Biochemist: The target is a Toprim domain-containing protein from Cuniculiplasma, with this sequence: MEPIIVEGDHDVKALREVGITGEIIKINQGISIENFCSRISSQYSKVILLTDFDRKGNELQSKISEILQSYGCKINSRFWYFIDHSFKIKSVEDLPWLLQENQ

The starting nanobody is: QVQLVESGGGLVQPGGSLRLSCAASRSILNSVYVGWYRQAPGKERESVASHVFKYPPKYADSVKGRFTISRDNAKNTVYLQMNSLKPEDTAVYYCTTWDIYEDTPSWGQGTQVTVSS

Here is the predicted structure of the unmutated complex.
Amino acid sequence: MEPIIVEGDHDVKALREVGITGEIIKINQGISIENFCSRISSQYSKVILLTDFDRKGNELQSKISEILQSYGCKINSRFWYFIDHSFKIKSVEDLPWLLQENQ
Amino acid sequence: QVQLVESGGGLVQPGGSLRLSCAASRSILNSVYVGWYRQAPGKERESVASHVFKYPPKYADSVKGRFTISRDNAKNTVYLQMNSLKPEDTAVYYCTTWDIYEDTPSWGQGTQVTVSS
């Protein structure tokens, strides 16, 4: 199983409570994003990137994805984009099934 | 992809209750998203209830206070408790889960709920 990259301890706790048992890695705020990504890419060929769905999380999603790709690390962000899209739809019709069926 | 099969639908009088079950073909421990959708005849499918790992459950306004989503990981099952049912709740109800390690969510085939006198 590829590791899940998150922003902080709250995310780790929430994933464990849901039932995730795989490896979870917190973004290290004590080093540059490039150094963090270099360390990740040296240990992993593929990761799941699951940042928060606020402005900072969107920026981290983009920056980390770009840097990891430059090192040849594959990034799975499909769940992140699905949830981000679903949370932005405020009608009684959230769209995850329609996106799957009609895309 | 996990296979999902809904059950527990049926005919019920207004004011009654039903509990829908969604049995998964394998472990749902990695399913960080679970949800229920419904589709009434001649209408578009709509979200009824969902739960995403670190957020509280979300419900459509038409069902808040009446419906509750839950899950039992040991039984690989997602539930929808439906109380105080109304004729407008009549629909086919679909279960969905998203395993964080998969590229797309999984969907069930649906179970019919009919609320009628």
């Amino acid at each position: 199983m590829e590791p899940i990259i998150v922003e902080g301890d709250h995310d780790v706790k929430a994933l464990r409570e849901v039932g995730i048992t795989g490896e979870i890695i917190k973004i290290n705020q004590g080093i540059s994003i490039e150094n963090f990504c270099s360390r990740i890419s040296s240990q992993y060929s593929k990761v799941i990137l699951l940042t928060d769905f606020d402005r900072k999380g969107n920026e981290l999603q983009s920056k980390i994805s770009e840097i990891l790709q430059s090192y040849g690390c594959k990034i799975n962000s499909r769940f992140w984009y699905f949830i981000d899209h679903s949370f932005k739809i405020k009608s009684v019709e959230d769209l995850p099934w329609l996106l799957q069926e009609n895309q | 992809q996990v296979q999902l099969v809904e059950s527990g639908g049926g005919l019920v009088q207004p004011g009654g209750s039903l509990r829908l079950s969604c049995a998964a073909s394998r472990s749902i421990l990695n399913s960080v998203y679970v949800g229920w959708y419904r589709q009434a005849p001649g209408k578009e499918r709509e979200s009824v209830a969902s739960h995403v790992f670190k957020y509280p459950p979300k419900y459509a306004d038409s069902v808040k206070g009446r419906f509750t989503i839950s899950r039992d990981n040991a039984k690989n099952t997602v539930y929808l408790q439906m109380n105080s049912l109304k004729p407008e709740d009549t629909a086919v109800y679909y279960c969905t889960t998203w395993d964080i390690y998969e590229d797309t969510p999984s969907w069930g085939q649906g179970t019919q709920v009919t609320v009628s006198s």

Structural biologist: Every structure and outcome here is computed, and none is measured in a lab.

Biochemist: The first trial puts phenylalanine in place of the binder's Tyr101, numbering sequentially. This CDR3 tyrosine touches the target's Met1, Glu2, Ile4 and Ile48. Stronger binder, weaker binder or no change?

Structural biologist: Weaker, by prediction. The ring keeps its hydrophobic partners and reaches the target's Ile20, but loses Glu2. The hydroxyl may suit the polar edge of this patch. The starting design stays as the template, our best so far.

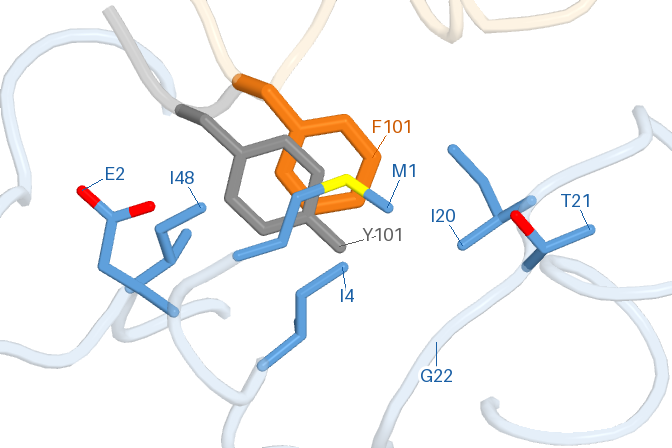
Phenylalanine in place of Tyr101 near the target's Met1, Glu2 and Ile4, with the old side chain gray, the new one orange and target residues blue. The close-ups each come from a single predicted structure, whose polar contacts are dashed; the text follows the consensus of the predictions, so the two can differ.

Biochemist: How does aspartate in place of that same Tyr101 affect the favourability of binding?

Structural biologist: Predicted favourability drops sharply, and no reliable pose emerges. A short, charged side chain probably cannot cover the target's isoleucines, and its Glu2 may repel it.

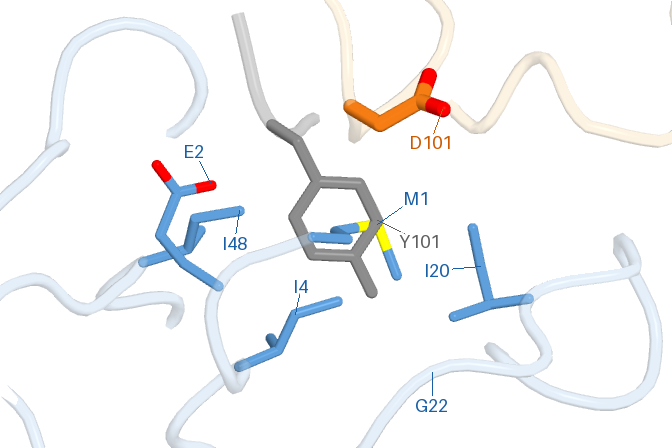
Aspartate in place of Tyr101, with the target's Glu2, Ile4 and Ile48.

Biochemist: Next door, the binder's Ile100 rests against the target's Ile4, Ile48 and Phe79. Does aspartate in place of Ile100 help, hurt or make no difference?

Structural biologist: It is predicted to hurt badly, leaving the binder's placement uncertain. Burying a carboxylate among greasy side chains likely strips away its water without compensation.

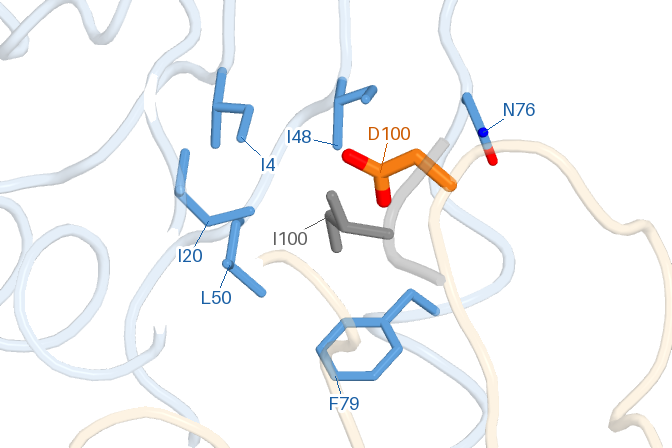
Aspartate in place of Ile100, overlaid on the earlier pose near the target's Ile4, Ile48 and Phe79.

Biochemist: Take asparagine in place of Tyr101 with glutamine in place of Asp103, a binder residue with a backbone hydrogen bond to the target's Arg78. How does that compare with the template?

Structural biologist: It probably underperforms by a wide margin. Gln103 keeps the bond, while Asn101 touches only the target's Met1. Losing the ring is a plausible cause, though the edits aren't separated.

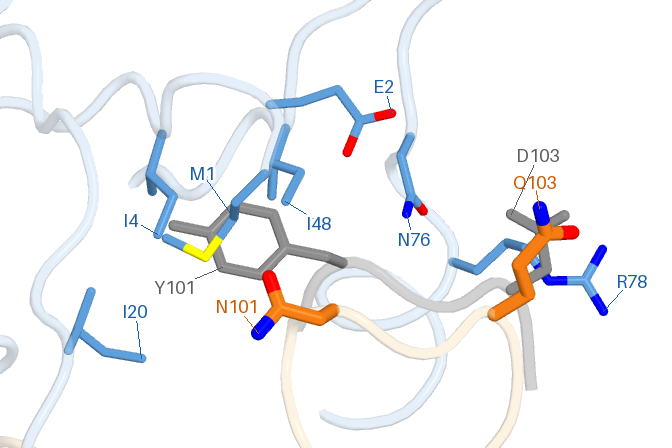
Asparagine in place of Tyr101 and glutamine in place of Asp103, with the target's Met1 and Arg78.

Biochemist: In the binder's CDR2, His51 makes no lasting target contact. With serine in place of His51, is binding stronger, weaker or unchanged?

Structural biologist: Essentially unchanged in the prediction. Serine doesn't engage the target either, so the edit isn't kept.

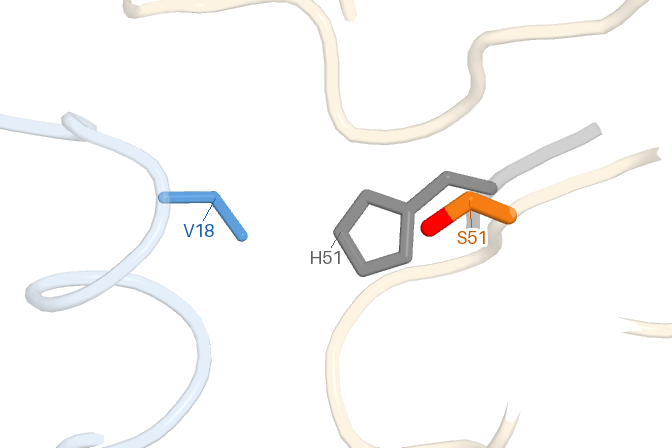
Serine in place of His51, with the target's Val18.

Biochemist: Now histidine in place of Tyr101, plus phenylalanine in place of Tyr33, a CDR1 residue lying against the target's Phe79, Phe82 and Ile83. What happens to favourability?

Structural biologist: The computed favourability goes down. Phe33 retains those partners, but His101 loses the target's Glu2 and Ile4. The smaller, more polar ring may cover the patch poorly, although either edit could contribute.

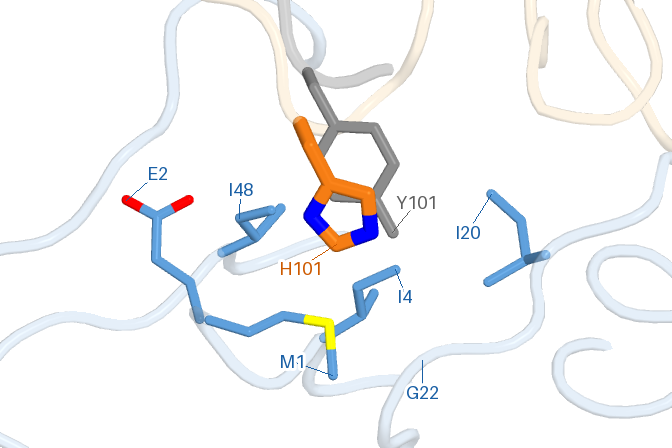
Histidine in place of Tyr101, with the target's Met1, Ile4 and Ile48.

Biochemist: The binder's Leu29 touches the target's Gly19, and its Val52 the target's Ile83. Rate threonine in place of Leu29 with isoleucine in place of Val52.

Structural biologist: The pair is predicted to help and enters the template. Both positions keep their partners. The binder's Phe53 gains the target's Phe79, while the binder's Tyr33 loses Ile83. Isoleucine's extra carbon may improve the hydrophobic fit, but neither edit can take the credit alone.

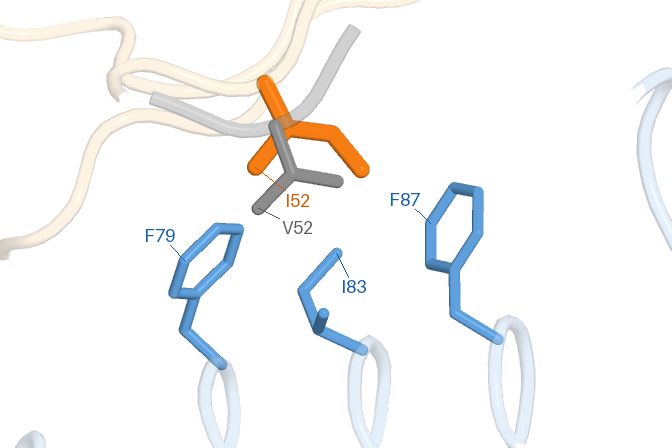
Isoleucine in place of Val52, with the target's Phe79, Ile83 and Phe87.

Biochemist: In CDR3, Trp98 lies against the target's Arg78, Phe79 and Phe82. How does glutamate in place of Trp98 compare with the new template?

Structural biologist: It probably does far worse, and the complex has no dependable pose. Glutamate could in principle pair with arginine, but it likely cannot replace a broad ring against the phenylalanines of that helix.

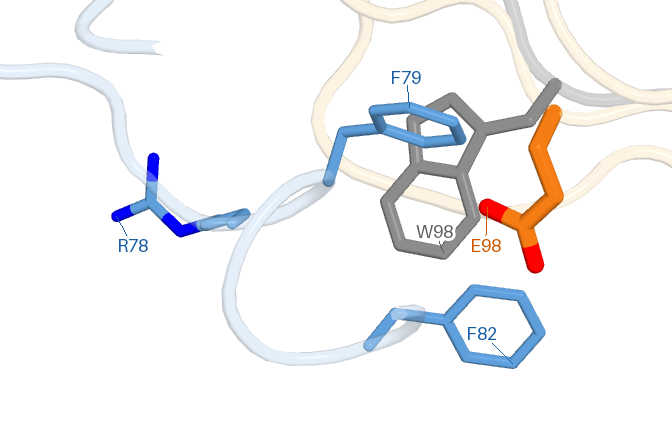
Glutamate in place of Trp98, overlaid on the earlier pose beside the target's Arg78, Phe79 and Phe82.

Biochemist: Back to the binder's Tyr101, here touching the target's Met1, Ile4 and Ile48. Is arginine in place of Tyr101 stronger, weaker or the same?

Structural biologist: Much weaker, as modelled. Arginine keeps those contacts and adds hydrogen bonds to the target's backbone at Glu2 and Thr21. Elsewhere, the binder's Tyr33 regains the target's Ile83 and its Phe53 loses Phe79. The contacts don't readily explain the drop; perhaps a flexible, charged chain is a poor substitute for a flat ring.

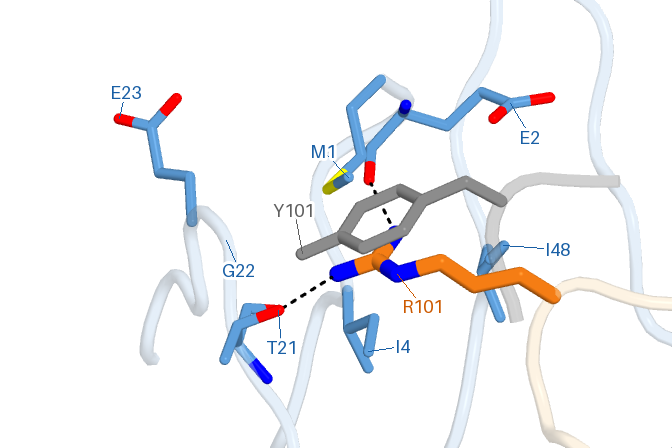
Arginine in place of Tyr101, with the target's Glu2, Ile4, Thr21 and Ile48.

Biochemist: The binder's Thr29 sits against the target's Gly19. How does alanine in place of Thr29 affect favourability?

Structural biologist: Predicted favourability goes up, and alanine joins the template. It touches the same glycine, so the contacts offer no explanation. A methyl group may simply sit more easily against that loop's backbone.

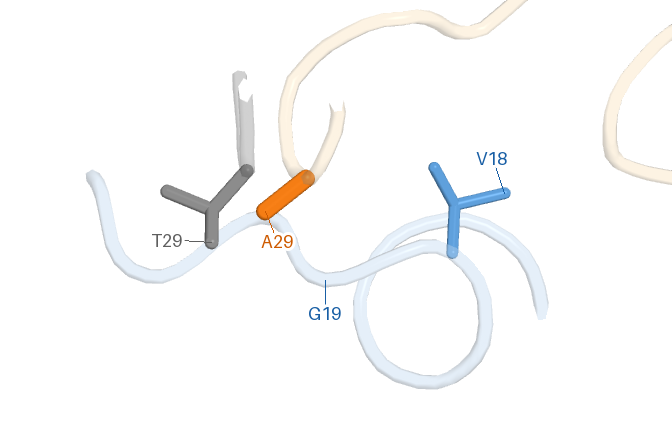
Alanine in place of Thr29, with the target's Val18 and Gly19.

Biochemist: The binder's Glu102 only grazes the target's Asn76, and its Thr104 brushes Arg78. Rate aspartate in place of Glu102 with alanine in place of Thr104.

Structural biologist: Neutral in the prediction, so the template stands. Asp102 remains marginal and Ala104 has no persistent contact. These positions seem to contribute little.

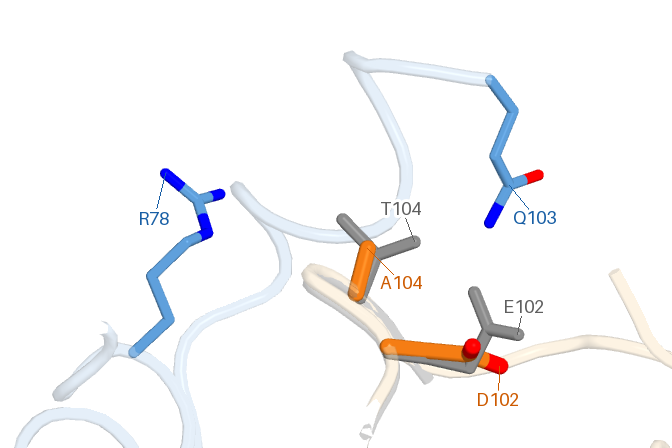
Aspartate in place of Glu102 and alanine in place of Thr104, with the target's Arg78 and Gln103.

Biochemist: Further along CDR3, Pro105 has no regular partner on the target. How does leucine in place of Pro105 compare?

Structural biologist: It probably outperforms the template, and replaces it. Leucine reaches the target's Phe82 and the pose shifts, bringing the binder's Ile52 onto the target's Phe87 and taking its Tyr101 off Glu2. Extra hydrophobic contact is a likely reason, though removing proline may also free the loop.

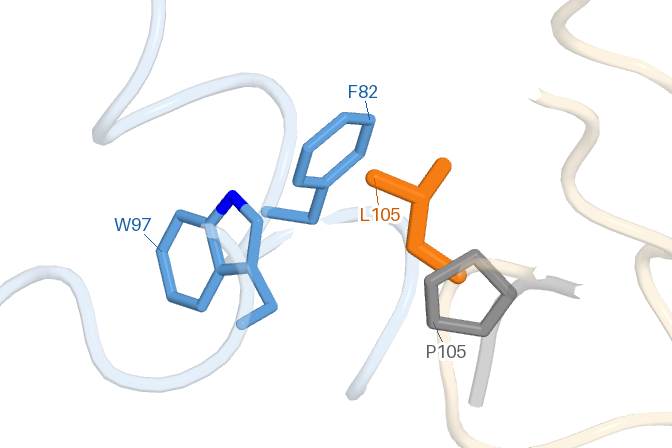
Leucine in place of Pro105, with the target's Phe82 and Trp97.

Biochemist: In CDR1, Asn30 touches the target's Ile20. Which way does glutamine in place of Asn30 go: stronger, weaker or neither?

Structural biologist: The prediction is weaker, so asparagine stays. Glutamine still meets the target's Ile20, leaving the cause unclear. Asparagine may better suit the shape of the binder's loop.

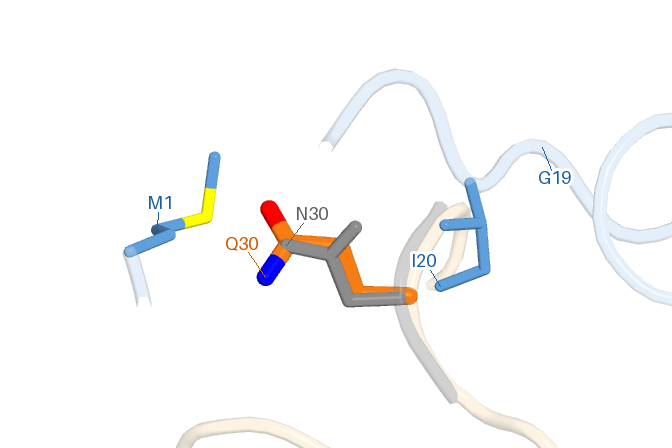
Glutamine in place of Asn30, with the target's Gly19 and Ile20.

Biochemist: What happens to favourability with valine in place of Asn30 and isoleucine in place of Tyr33, whose ring now touches the target's Phe79 and Phe82?

Structural biologist: It falls steeply in the prediction. Both positions keep their partners, but the pose moves. The binder's Lys54 loses its salt bridge to the target's Asp52, and its Leu105 leaves Phe82. The binder's Ile52 trades Phe87 for Phe79, and its Tyr55 gains Ile83 and Phe87. Either branched residue could be unsettling the fit.

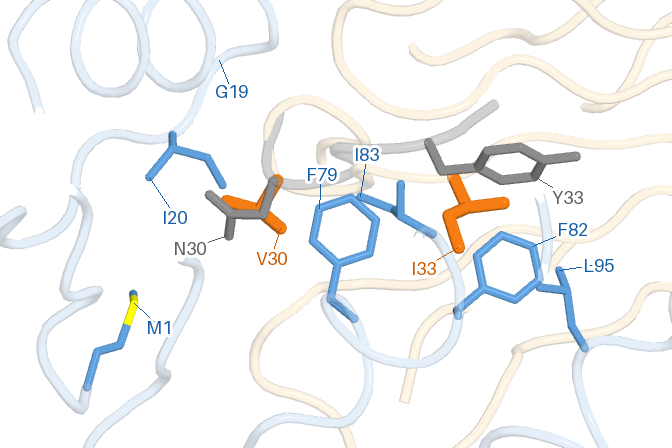
Valine in place of Asn30 and isoleucine in place of Tyr33, with the target's Ile20, Phe79 and Phe82.

Biochemist: The binder's Val32 touches the target's Phe79. Does glutamine in place of Val32 help, hurt or do neither?

Structural biologist: It is expected to hurt greatly. Glutamine also reaches the target's Ile20, but the binder shifts. Despite new contacts elsewhere, its Ala29 leaves the target's Gly19, its Ile52 leaves Phe87, and its Asn73 loses a hydrogen bond to the backbone of Val18. A longer, polar side chain probably fits this hydrophobic spot poorly.

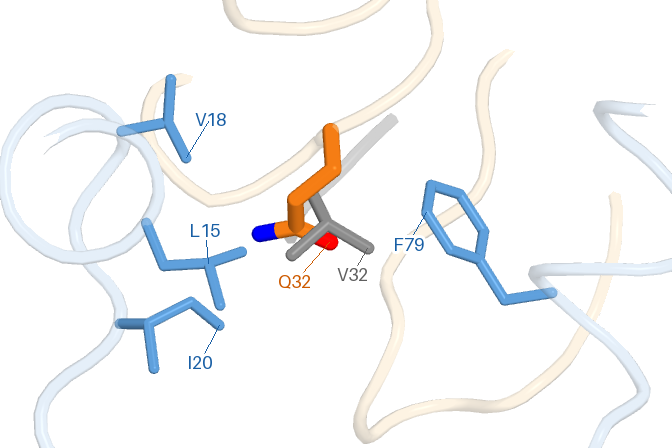
Glutamine in place of Val32, with the target's Val18, Ile20 and Phe79.

Biochemist: In CDR2, Lys58 just skims the target's Phe87. How does valine in place of Lys58 compare with the template?

Structural biologist: It probably matches it, and isn't adopted. Valine meets the target's Leu99, but that contact apparently adds little.

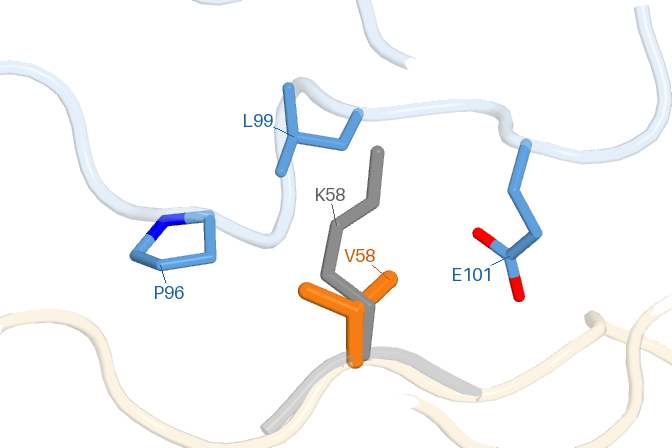
Valine in place of Lys58, with the old binder overlaid on the new pose near the target's Pro96 and Leu99.

Biochemist: Consider valine in place of both Trp98 and Ile100. The tryptophan covers the target's Arg78, Phe79 and Phe82, and the isoleucine its Ile4, Ile20, Ile48 and Phe79. Stronger, weaker or unchanged?

Structural biologist: Far weaker, by prediction. Val98 loses the target's Arg78, and Val100 keeps only Ile4. The pose shifts, bringing the binder's Glu44 near the target's like-charged Glu93. Bulk seems to matter as well as greasiness, though I can't divide the loss between the edits.

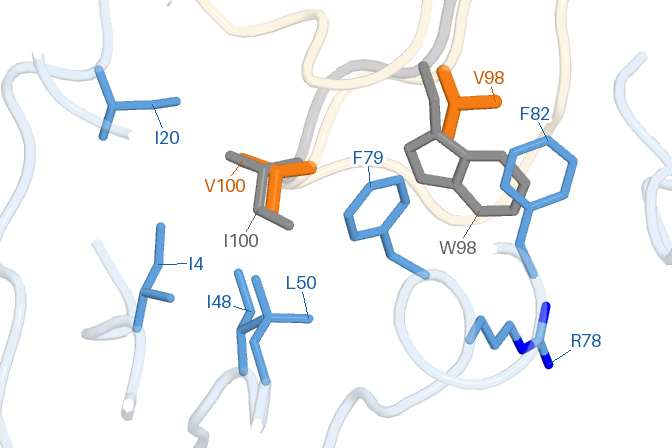
Valine in place of Trp98 and of Ile100, with the target's Ile4, Ile48, Arg78 and Phe79.

Biochemist: Which design comes out best overall?

Structural biologist: The one carrying Ala29, Ile52 and Leu105, which has a confidently modelled interface and is predicted to bind far better than the start: QVQLVESGGGLVQPGGSLRLSCAASRSIANSVYVGWYRQAPGKERESVASHIFKYPPKYADSVKGRFTISRDNAKNTVYLQMNSLKPEDTAVYYCTTWDIYEDTLSWGQGTQVTVSS

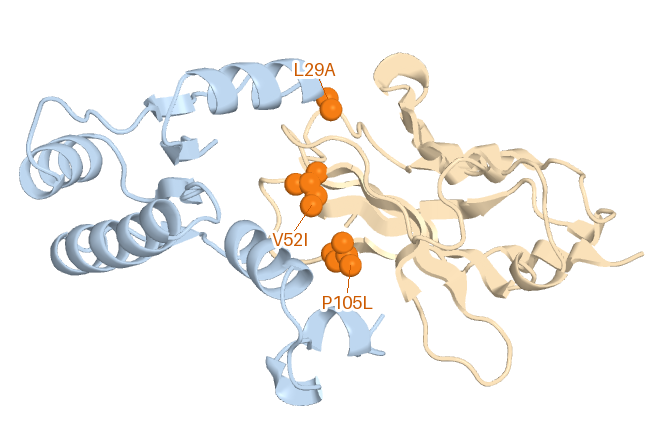
The whole final complex, with the target pale blue, the binder pale orange and side chains that differ from the start as orange spheres.

Biochemist: So what does this target want from a binder?

Structural biologist: The predictions favor well-filled hydrophobic contacts around the target's Phe79, Phe82, Ile4 and Ile48. On the binder, that means a large aromatic at 98, isoleucine at 100 and tyrosine at 101, which beats every replacement tried. They also favor leucine at 105, compact valine at 32, asparagine at 30 and small alanine at 29. The binder's Tyr33 and Ile52 line the target's Phe79 to Phe87 stretch, though neither is tested alone.

The binder's Phe53 against the target's Leu15 and Leu50, and its Lys54 paired with Asp11 and Asp52, are modelled contacts that no edit probes. Binder positions 51, 58, 102 and 104 look tolerant. The predictions argue against acids at 98 and 100, either charge at 101, a long polar residue at 32, and shrinking 98 and 100 together.